A Minibinder for a 2Fe-2S Ferredoxin-Type Protein

The target is the 2Fe-2S ferredoxin-type domain-containing protein from Nitrospirota.

Target sequence: MSKKKVSVTFQPQNIIAEGEEGDSILNIAIEHDIPLDHNCGGNCACTTCHVIVKKGMESLSGIDEDEEDMLDKAKDLTLTSRLGCQAHVYGDVIVEIPGK

Starting binder: SLRRLIRELNRLREEIKRVIREILREDSPSEEMIRLLEMLLRLEEGEFEEMIIVMEELLRYITRNRVDSENTRKLIRAMRRYYHEYAKWRAAQ

A model of the two together, with the target as the first chain:
């Protein structure tokens, strides 16, 4: 395993979860038992993995049209809203899980 | 590079302005929405932080008032991409 380590801090729980470069926010949440909903199984077919990026947006993969199409349906969108299953992590980030 | 990030921010700013003009022409937005859209149109190159502040206020208005049109979706997507590039630019400072 030669990949760089990264961390995702999940709010409001304030749990720091370590992952590897390229992991999705959802993958990291699942590995650390963080309660991030994912009703479609991470297939970009629902909005339940919606997270709000508080810090480290520059360290996330770019948003594509499929994610934007699905994200348009999420409640209480922000300019830093992402779907946790589609956002891949390449540095340290802090996210908030809406409604938790 | 920093120069490439600034160029992309300027390109996205022009795209945002183009979509705003489509909204003003086609969507019959409310007086409050027009005020916010015009604030974005008046911002100059290099006013990155002011752009973010007004974009956030505009998105909050759109969400609270459930404004939904093809042009509004284009605008939100362009604004989100602008924010992502802005975050890269800011991190490079």
């Amino acid at each position: 395993m030669s990949k760089k380590k990264v961390s995702v801090t999940f709010q409001p729980q304030n749990i720091i979860a370590e992952g590897e470069e390229g992991d999705s926010i959802l993958n990291i949440a699942i590995e650390h038992d963080i309660p991030l909903d994912h009703n479609c199984g991470g297939n970009c077919a629902c909005t339940t993995c919606h997270v709000i990026v508080k810090k480290g947006m520059e360290s996330l993969s770019g948003i594509d049209e499929d994610e934007e199409d699905m994200l348009d349906k999420a409640k209480d969108l922000t300019l830093t809203s992402r779907l946790g299953c589609q956002a891949h992590v390449y540095g340290d980030v802090i996210v908030e899980i809406p409604g938790k | 590079s920093l120069r490439r990030l600034i160029r992309e921010l300027n390109r996205l700013r022009e795209e945002i302005k183009r979509v705003i003009r489509e909204i003003l022409r086609e969507d019959s937005p409310s007086e409050e929405m027009i005020r916010l859209l015009e604030m974005l149109l008046r911002l100059e190159e290099g006013e990155f932080e002011e752009m973010i502040i007004v974009m956030e206020e505009l998105l909050r208005y759109i969400t609270r008032n459930r404004v939904d049109s093809e042009n509004t979706r284009k605008l939100i997507r362009a604004m989100r991409r602008y924010y992502h590039e802005y975050a890269k630019w800011r991190a490079a400072q």

Every structure and every verdict on binding below is a computed prediction of interface quality, and no experiment stands behind any of them.

Round 1: The starting binder is the current lead. Does combining R80W, R81N and A91R, all on the binder's helix 4, reduce its affinity for the target? In the lead, R80 lies against the target's L71, R81 forms a salt bridge with the target's E68 and a side-chain hydrogen bond to the backbone of I63, and A91 sits against E58.
Result: Yes, predicted affinity falls sharply, and the lead stays. The model finds no placement reliable enough to show new contacts. One likely factor is that W80 and N81 remove two positive charges facing an acidic stretch of the target.

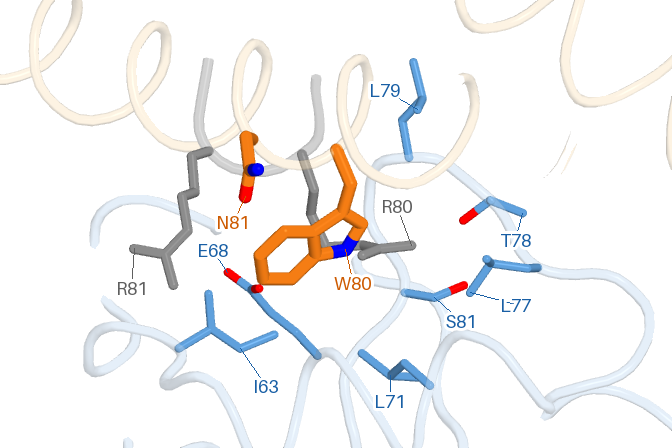
Close-up of R80W and R81N, old side chains gray, new ones orange, and target residues including E68, L71 and L79 blue. The close-ups each come from a single predicted structure, whose polar contacts are dashed; some don't hold up in repeat predictions, and the text doesn't count them.

Round 2: If we introduced M55L, R81V and H84S into the current lead, should we expect the binder to improve? M55, on helix 3, rests on the target's L79. R81 has the E68 and I63 contacts already described, and H84 touches M57 while hydrogen-bonding to the backbone of M57 and L60.
Result: No, expect a large decline, so the lead is unchanged. The new side chains cannot be placed with any certainty. V81 cannot form R81's salt bridge, and the small S84 probably covers less of M57, though the three mutations can't be separated.

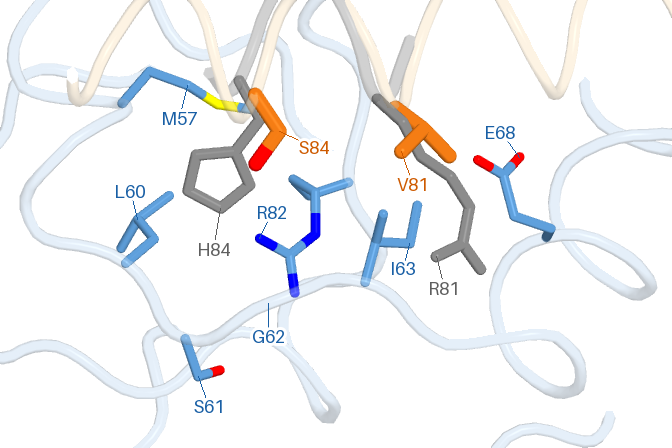
Close-up of H84S and R81V beside target residues M57, L60, I63 and E68.

Round 3: Is binding lost with R81Q and A87L? R81 still pairs with the target's E68, and A87, a small residue on helix 4, sits against M57 and E58.
Result: Yes, binding is predicted to decline badly, and the lead holds. The modelled pose is too uncertain to read contacts from. Q81 is polar but uncharged, so it can't replace the salt bridge, and the larger L87 may crowd a spot that alanine fits.

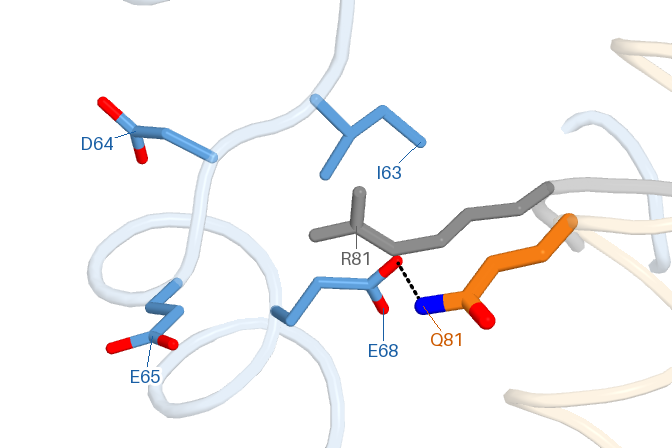
Close-up of R81Q beside target residues I63, D64, E65 and E68.

Round 4: Does the pair R80F and A87D reduce the binder's affinity for the target? R80 lies on the target's L71, and A87 on M57 and E58.
Result: Yes, affinity is expected to drop by a wide margin, and the lead remains. Again no dependable arrangement emerges. D87 would put a negative charge near the target's E58, a plausible source of repulsion.

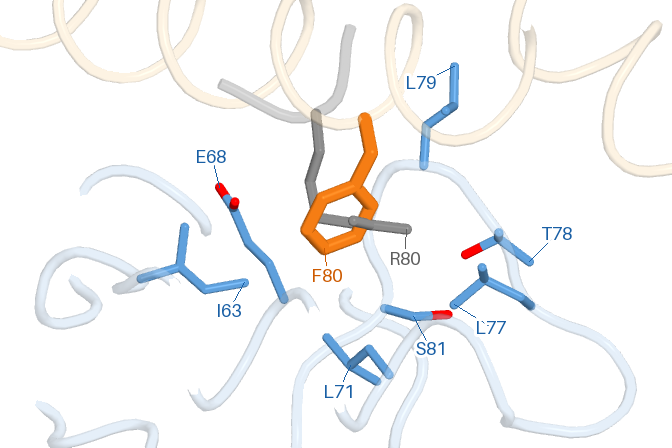
Close-up of R80F beside target residues E68, L71, L77 and L79.

Round 5: If we introduced L59W and R77V, should we expect the binder to improve? L59, on helix 3, rests on the target's T78 and L79. R77, on helix 4, touches E68 and D69 and forms salt bridges with D69 and D72.
Result: No, expect a decline, a plain one, and the lead stays. W59 adds contact with L77, and V77 keeps only E68. R80 gains a hydrogen bond to the backbone of T78 and Y83 reaches M57, but the backbone hydrogen bonds from R81 and H84 disappear. Losing R77's charge pairing probably costs more than the larger aromatic surface returns.

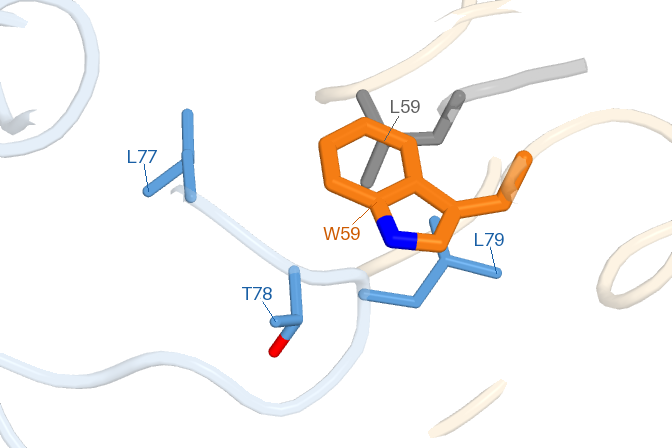
Close-up of L59W beside target residues L77, T78 and L79.

Round 6: Is binding lost with R81L and H84F? R81 carries the salt bridge to the target's E68 and the hydrogen bond at I63. H84 touches M57 and hydrogen-bonds to the backbone of M57 and L60.
Result: No, it's gained, by a clear predicted margin, and both mutations carry forward in a new current lead. F84 now lies against M57, L60 and G62, while L81 has no lasting contact with the target. R80 moves from L71 to L77 and L79. The nonpolar ring of F84 probably suits M57 and L60 better than histidine does, though the two changes came together.

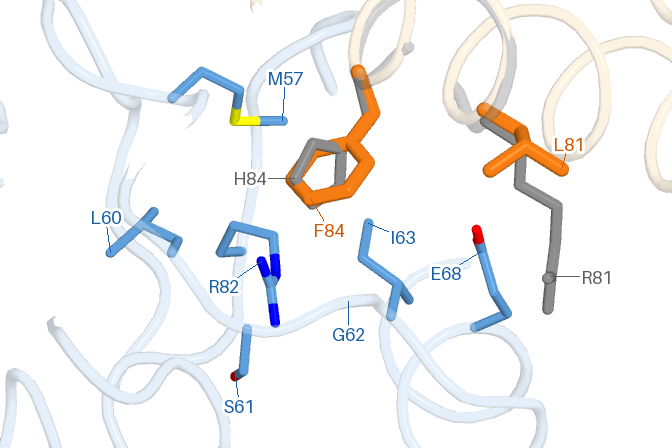
Close-up of H84F and R81L beside target residues M57, L60, G62 and E68.

Round 7: Does adding R77K, Y83F and A91E reduce the binder's affinity for the target? R77 pairs with the target's D69 and D72, Y83 covers L79 and T80, and A91 sits on E58.
Result: Yes, a steep predicted loss, and the lead is kept. K77 still forms salt bridges, now with E65 and D69, and F83 touches the same residues as before. R80 lets go of L77. The likeliest culprit is E91, whose negative charge lies close to that of E58.

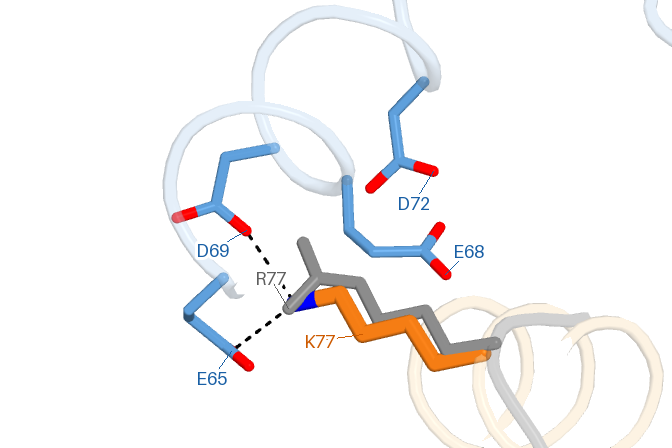
Close-up of R77K beside target residues E65, E68, D69 and D72.

Round 8: If we introduced L37M, Y83H and F84H, should we expect the binder to improve? L37, on helix 2, has no lasting contact with the target. Y83 covers the target's L79 and T80, and F84 covers M57, L60 and G62.
Result: No, expect a severe decline, with no change of lead. H83 keeps both of its neighbors, but H84 retains only M57. R77 loses D69, and R80 trades L79 for E68. A more polar ring at position 84 probably suits this nonpolar patch less well.

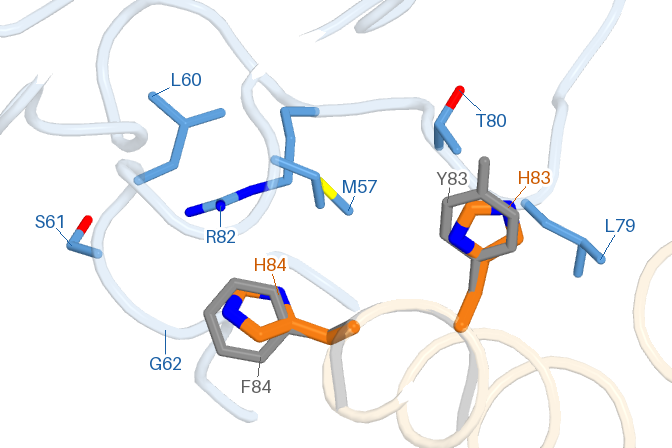
Close-up of F84H and Y83H beside target residues M57, L60, G62, L79 and T80.

Round 9: Is binding lost with M55I and A87N? M55 rests on the target's L79, and A87 on M57.
Result: Yes, binding is predicted to fall heavily, and the lead survives. The model offers no trustworthy contacts. N87 is bulkier and more polar than alanine, which may not suit a place beside M57; the effect of I55 can't be separated from it.

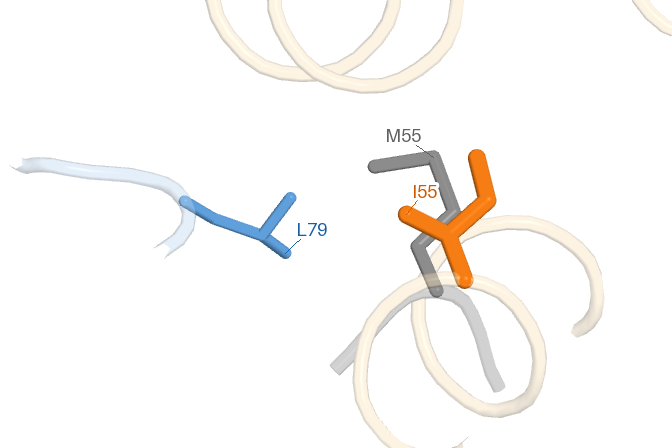
Close-up of M55I beside target residue L79.

Round 10: Does R80D together with A91L reduce the binder's affinity for the target? R80 now forms a salt bridge with the target's E68, touches L77 and L79, and hydrogen-bonds to the backbone of T78. A91 sits on E58.
Result: Yes, predicted affinity collapses, and the lead stays put. No settled pose is available. D80 reverses the charge opposite E68, so attraction would probably become repulsion.

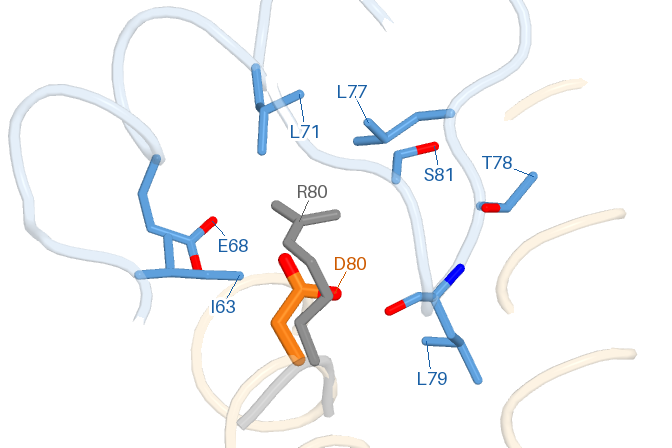
Close-up of R80D, laid onto the earlier design's pose, beside target residues E68, L77, T78 and L79.

Round 11: If we introduced I6E, L81R and Y83H, should we expect the binder to improve? Neither I6, on helix 1, nor L81 has a lasting contact with the target, while Y83 covers L79 and T80.
Result: No, expect a decline, though not among the steepest, and the lead is retained. R81 regains a salt bridge with E68, H83 holds its contacts, and E6 touches nothing on the target. However, E56 loses L79, and R80 gives up L77 and L79 for L71. The recovered charge pair apparently doesn't make up for the lost contact around L79.

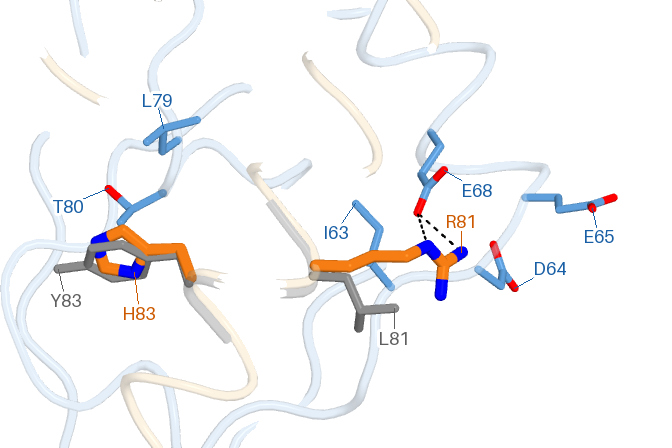
Close-up of Y83H and L81R beside target residues E65, E68, L79 and T80.

Round 12: Is binding lost with T63V, L81Y and A87S? T63, on helix 3, makes only marginal contact with the target's D76 and L77. L81 has no lasting contact, and A87 touches M57.
Result: No, a clear gain is predicted, and all three mutations join the new current lead. V63 settles against D76, Y81 reaches E68, and S87 touches both M57 and E58. Serine is small enough to stay close here, and tyrosine offers a larger surface than leucine. Which change matters most is unknown.

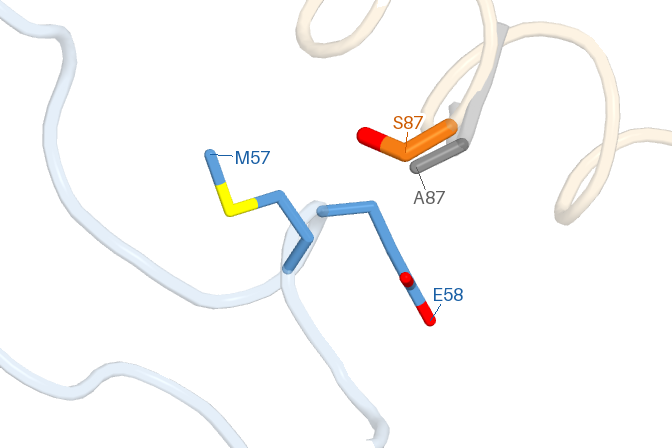
Close-up of A87S beside target residues M57 and E58.

Round 13: Does R80M with Y81R reduce the binder's affinity for the target? R80 pairs with the target's E68, touches L79, and hydrogen-bonds to the backbone of T78, L79 and S81. Y81 lies against E68.
Result: No, predicted affinity seems steady, and the lead is not replaced. M80 shifts to I63, R81 forms a salt bridge with E68, and Y83 gains M57. R81 may supply the positive charge that M80 gives up.

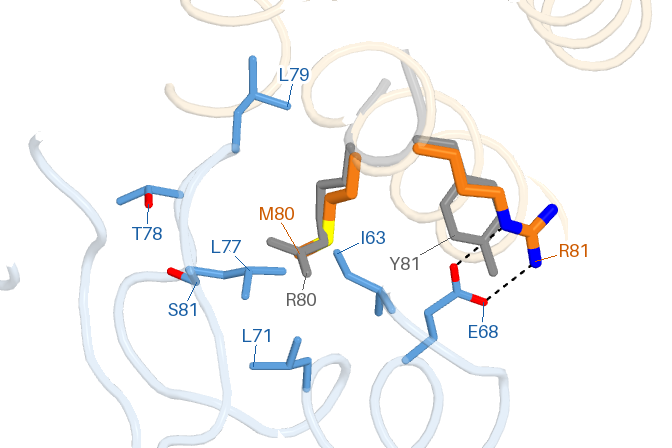
Close-up of R80M and Y81R beside target residues I63, E68, T78, L79 and S81.

Round 14: If we introduced R73Y and R80K, should we expect the binder to improve? R73, on helix 4, lies against the target's D72, and R80 has the contacts listed in the previous round.
Result: No, expect a large decline, leaving the lead as it was. Y73 still touches D72, and K80 keeps E68 and L79 but loses all three backbone hydrogen bonds. L59 gains L77, while Y81 loses E68, F84 loses G62 and S87 loses E58. Lysine keeps arginine's charge but has less capacity for hydrogen bonding, which may explain part of the drop.

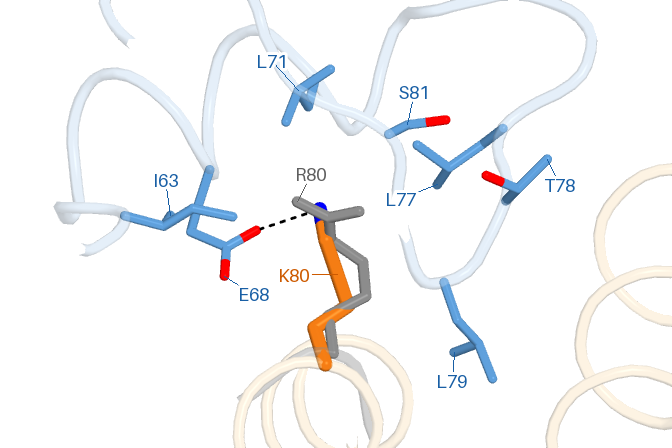
Close-up of R80K beside target residues E68, T78, L79 and S81.

Round 15: Is binding lost with I76R, F84E and A91L? I76, on helix 4, only grazes the target's L77. F84 covers M57 and G62, and A91 sits on E58.
Result: Yes, binding is predicted to decline drastically, and the lead continues. No contacts can be assigned with confidence. Replacing a nonpolar ring with a charged E84 beside M57 is a likely contributor.

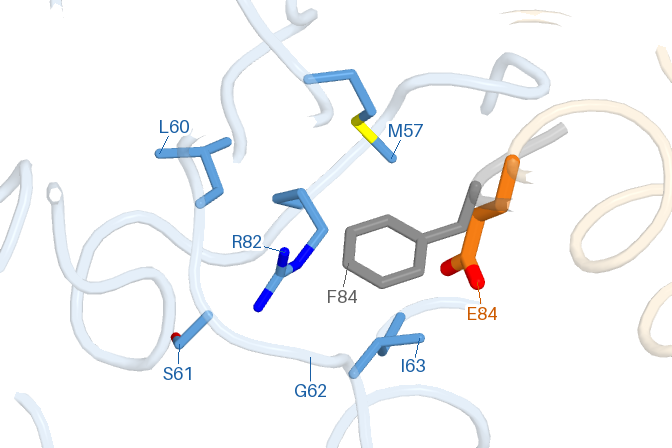
Close-up of F84E beside target residues M57, L60, G62 and I63.

Round 16: Does the set E56K, I76V and R77Y reduce the binder's affinity for the target? E56, on helix 3, rests on the target's L79, I76 grazes L77, and R77 touches E68 while pairing with D69 and D72.
Result: Yes, by a wide predicted margin, and the lead is unmoved. K56 keeps L79, V76 has slight contact with E68 and L77, and Y77 retains only E68. M79 loses L79, and Y81 loses E68. The missing salt bridges of R77 are the most evident cost.

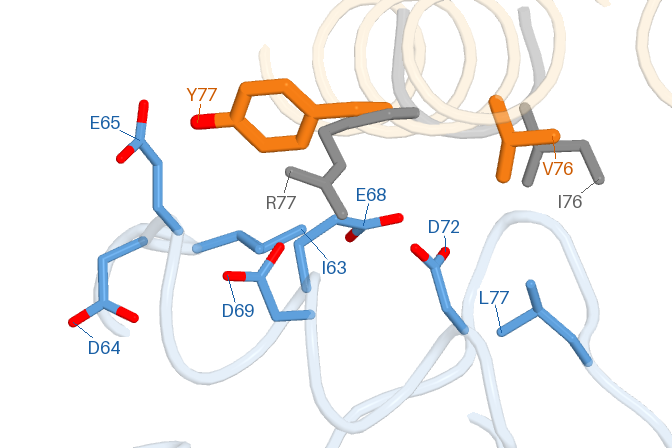
Close-up of R77Y and I76V beside target residues E68, D69, D72 and L77.

Round 17: If we introduced E56Y, Y81R and K88R, should we expect the binder to improve? E56 rests on the target's L79, Y81 on E68, and K88, on helix 4, on E58.
Result: No, expect a marked decline, and the lead persists. Y56 and R88 keep their old neighbors, R81 forms a salt bridge with E68, and Y83 gains M57. Only R80's contact with L79 is lost, which hardly accounts for so large a drop.

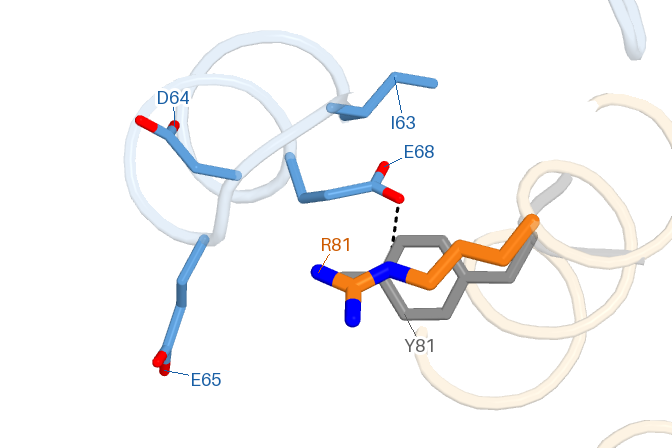
Close-up of Y81R beside target residues I63, D64, E65 and E68.

Round 18: Is binding lost with R77Q and R80E? R77 pairs with the target's D69 and D72, and R80 with E68, alongside its backbone hydrogen bonds.
Result: Yes, binding is predicted to suffer greatly, and the lead stands. The pose is too unsure to interpret. Q77 removes one positive charge and E80 reverses another, which should weaken attraction to this acidic surface.

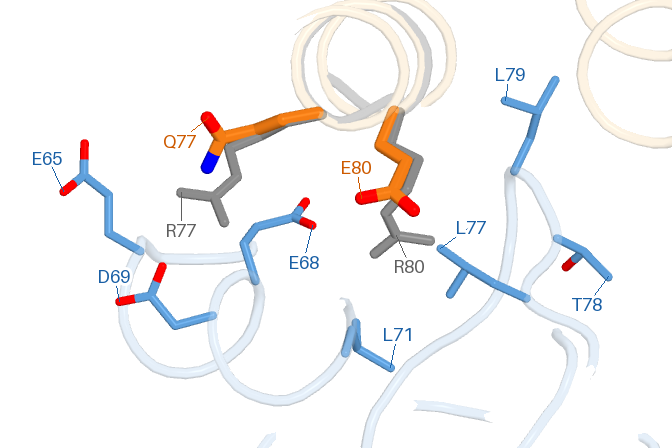
Close-up of R80E and R77Q, laid onto the earlier design's pose, beside target residues E65, E68, D69 and L79.

Round 19: Does the trio I53R, E56D and K88H reduce the binder's affinity for the target? I53, on helix 3, has no lasting contact with the target. E56 rests on L79, and K88 on E58.
Result: No, predicted affinity clearly increases, and all three mutations are adopted. H88 stays against E58 and adds a hydrogen bond to its backbone. D56 only skims L79, and R53 touches nothing on the target. Y83 gains M57 and F84 gains I63, while M79 loses L79. The new hydrogen bond may help, but the trio was not tested apart.

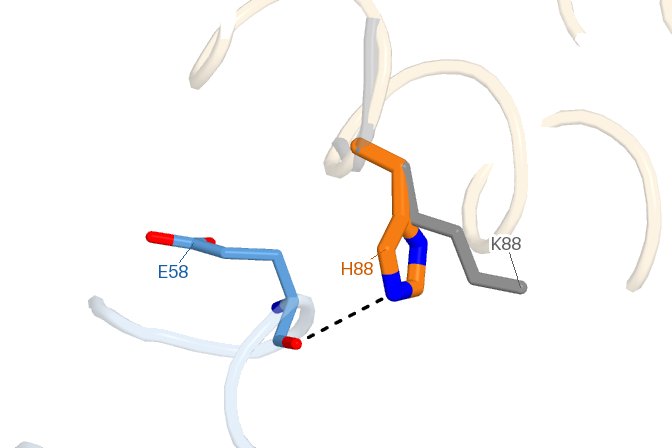
Close-up of K88H beside target residue E58.

The lead after Round 19 is the best design overall, predicted to be far better than the starting binder. It carries I53R, E56D, T63V, R81Y, H84F, A87S and K88H.

Final binder: SLRRLIRELNRLREEIKRVIREILREDSPSEEMIRLLEMLLRLEEGEFEEMIRVMDELLRYIVRNRVDSENTRKLIRAMRYYYFEYSHWRAAQ

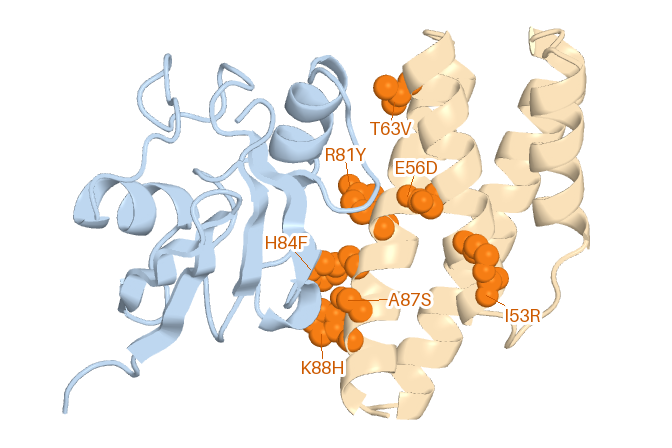
The whole final complex, target pale blue and binder pale orange, with side chains that differ from the start shown as orange spheres.

What does this target want from a binder? The predictions favor a helix 4 that matches an acidic stretch followed by a nonpolar patch. Position 77 favors arginine, which pairs with the target's E65, D69 and D72; valine, lysine, tyrosine and glutamine all came in losing sets. Position 80 also favors arginine, for E68 and the backbone of T78, L79 and S81. Methionine there held steady only alongside R81, and acidic residues are best avoided.

Position 84 favors phenylalanine against M57, G62 and I63, over histidine, serine or glutamate. Position 83 favors tyrosine beside M57, L79 and T80. Position 87 favors something small, alanine or serine, near M57 and E58. At 91, alanine remains the safe choice, with glutamate especially suspect beside E58. Histidine at 88 looks promising. Position 81 is more forgiving: tyrosine is in the best design, but arginine's salt bridge with E68 did not guarantee a gain. On helix 3, M55 and L59 supply nonpolar contact around L79, and V63 adds contact with D76.

Every round changed at least two residues, so these preferences belong to combinations first and to single positions only tentatively.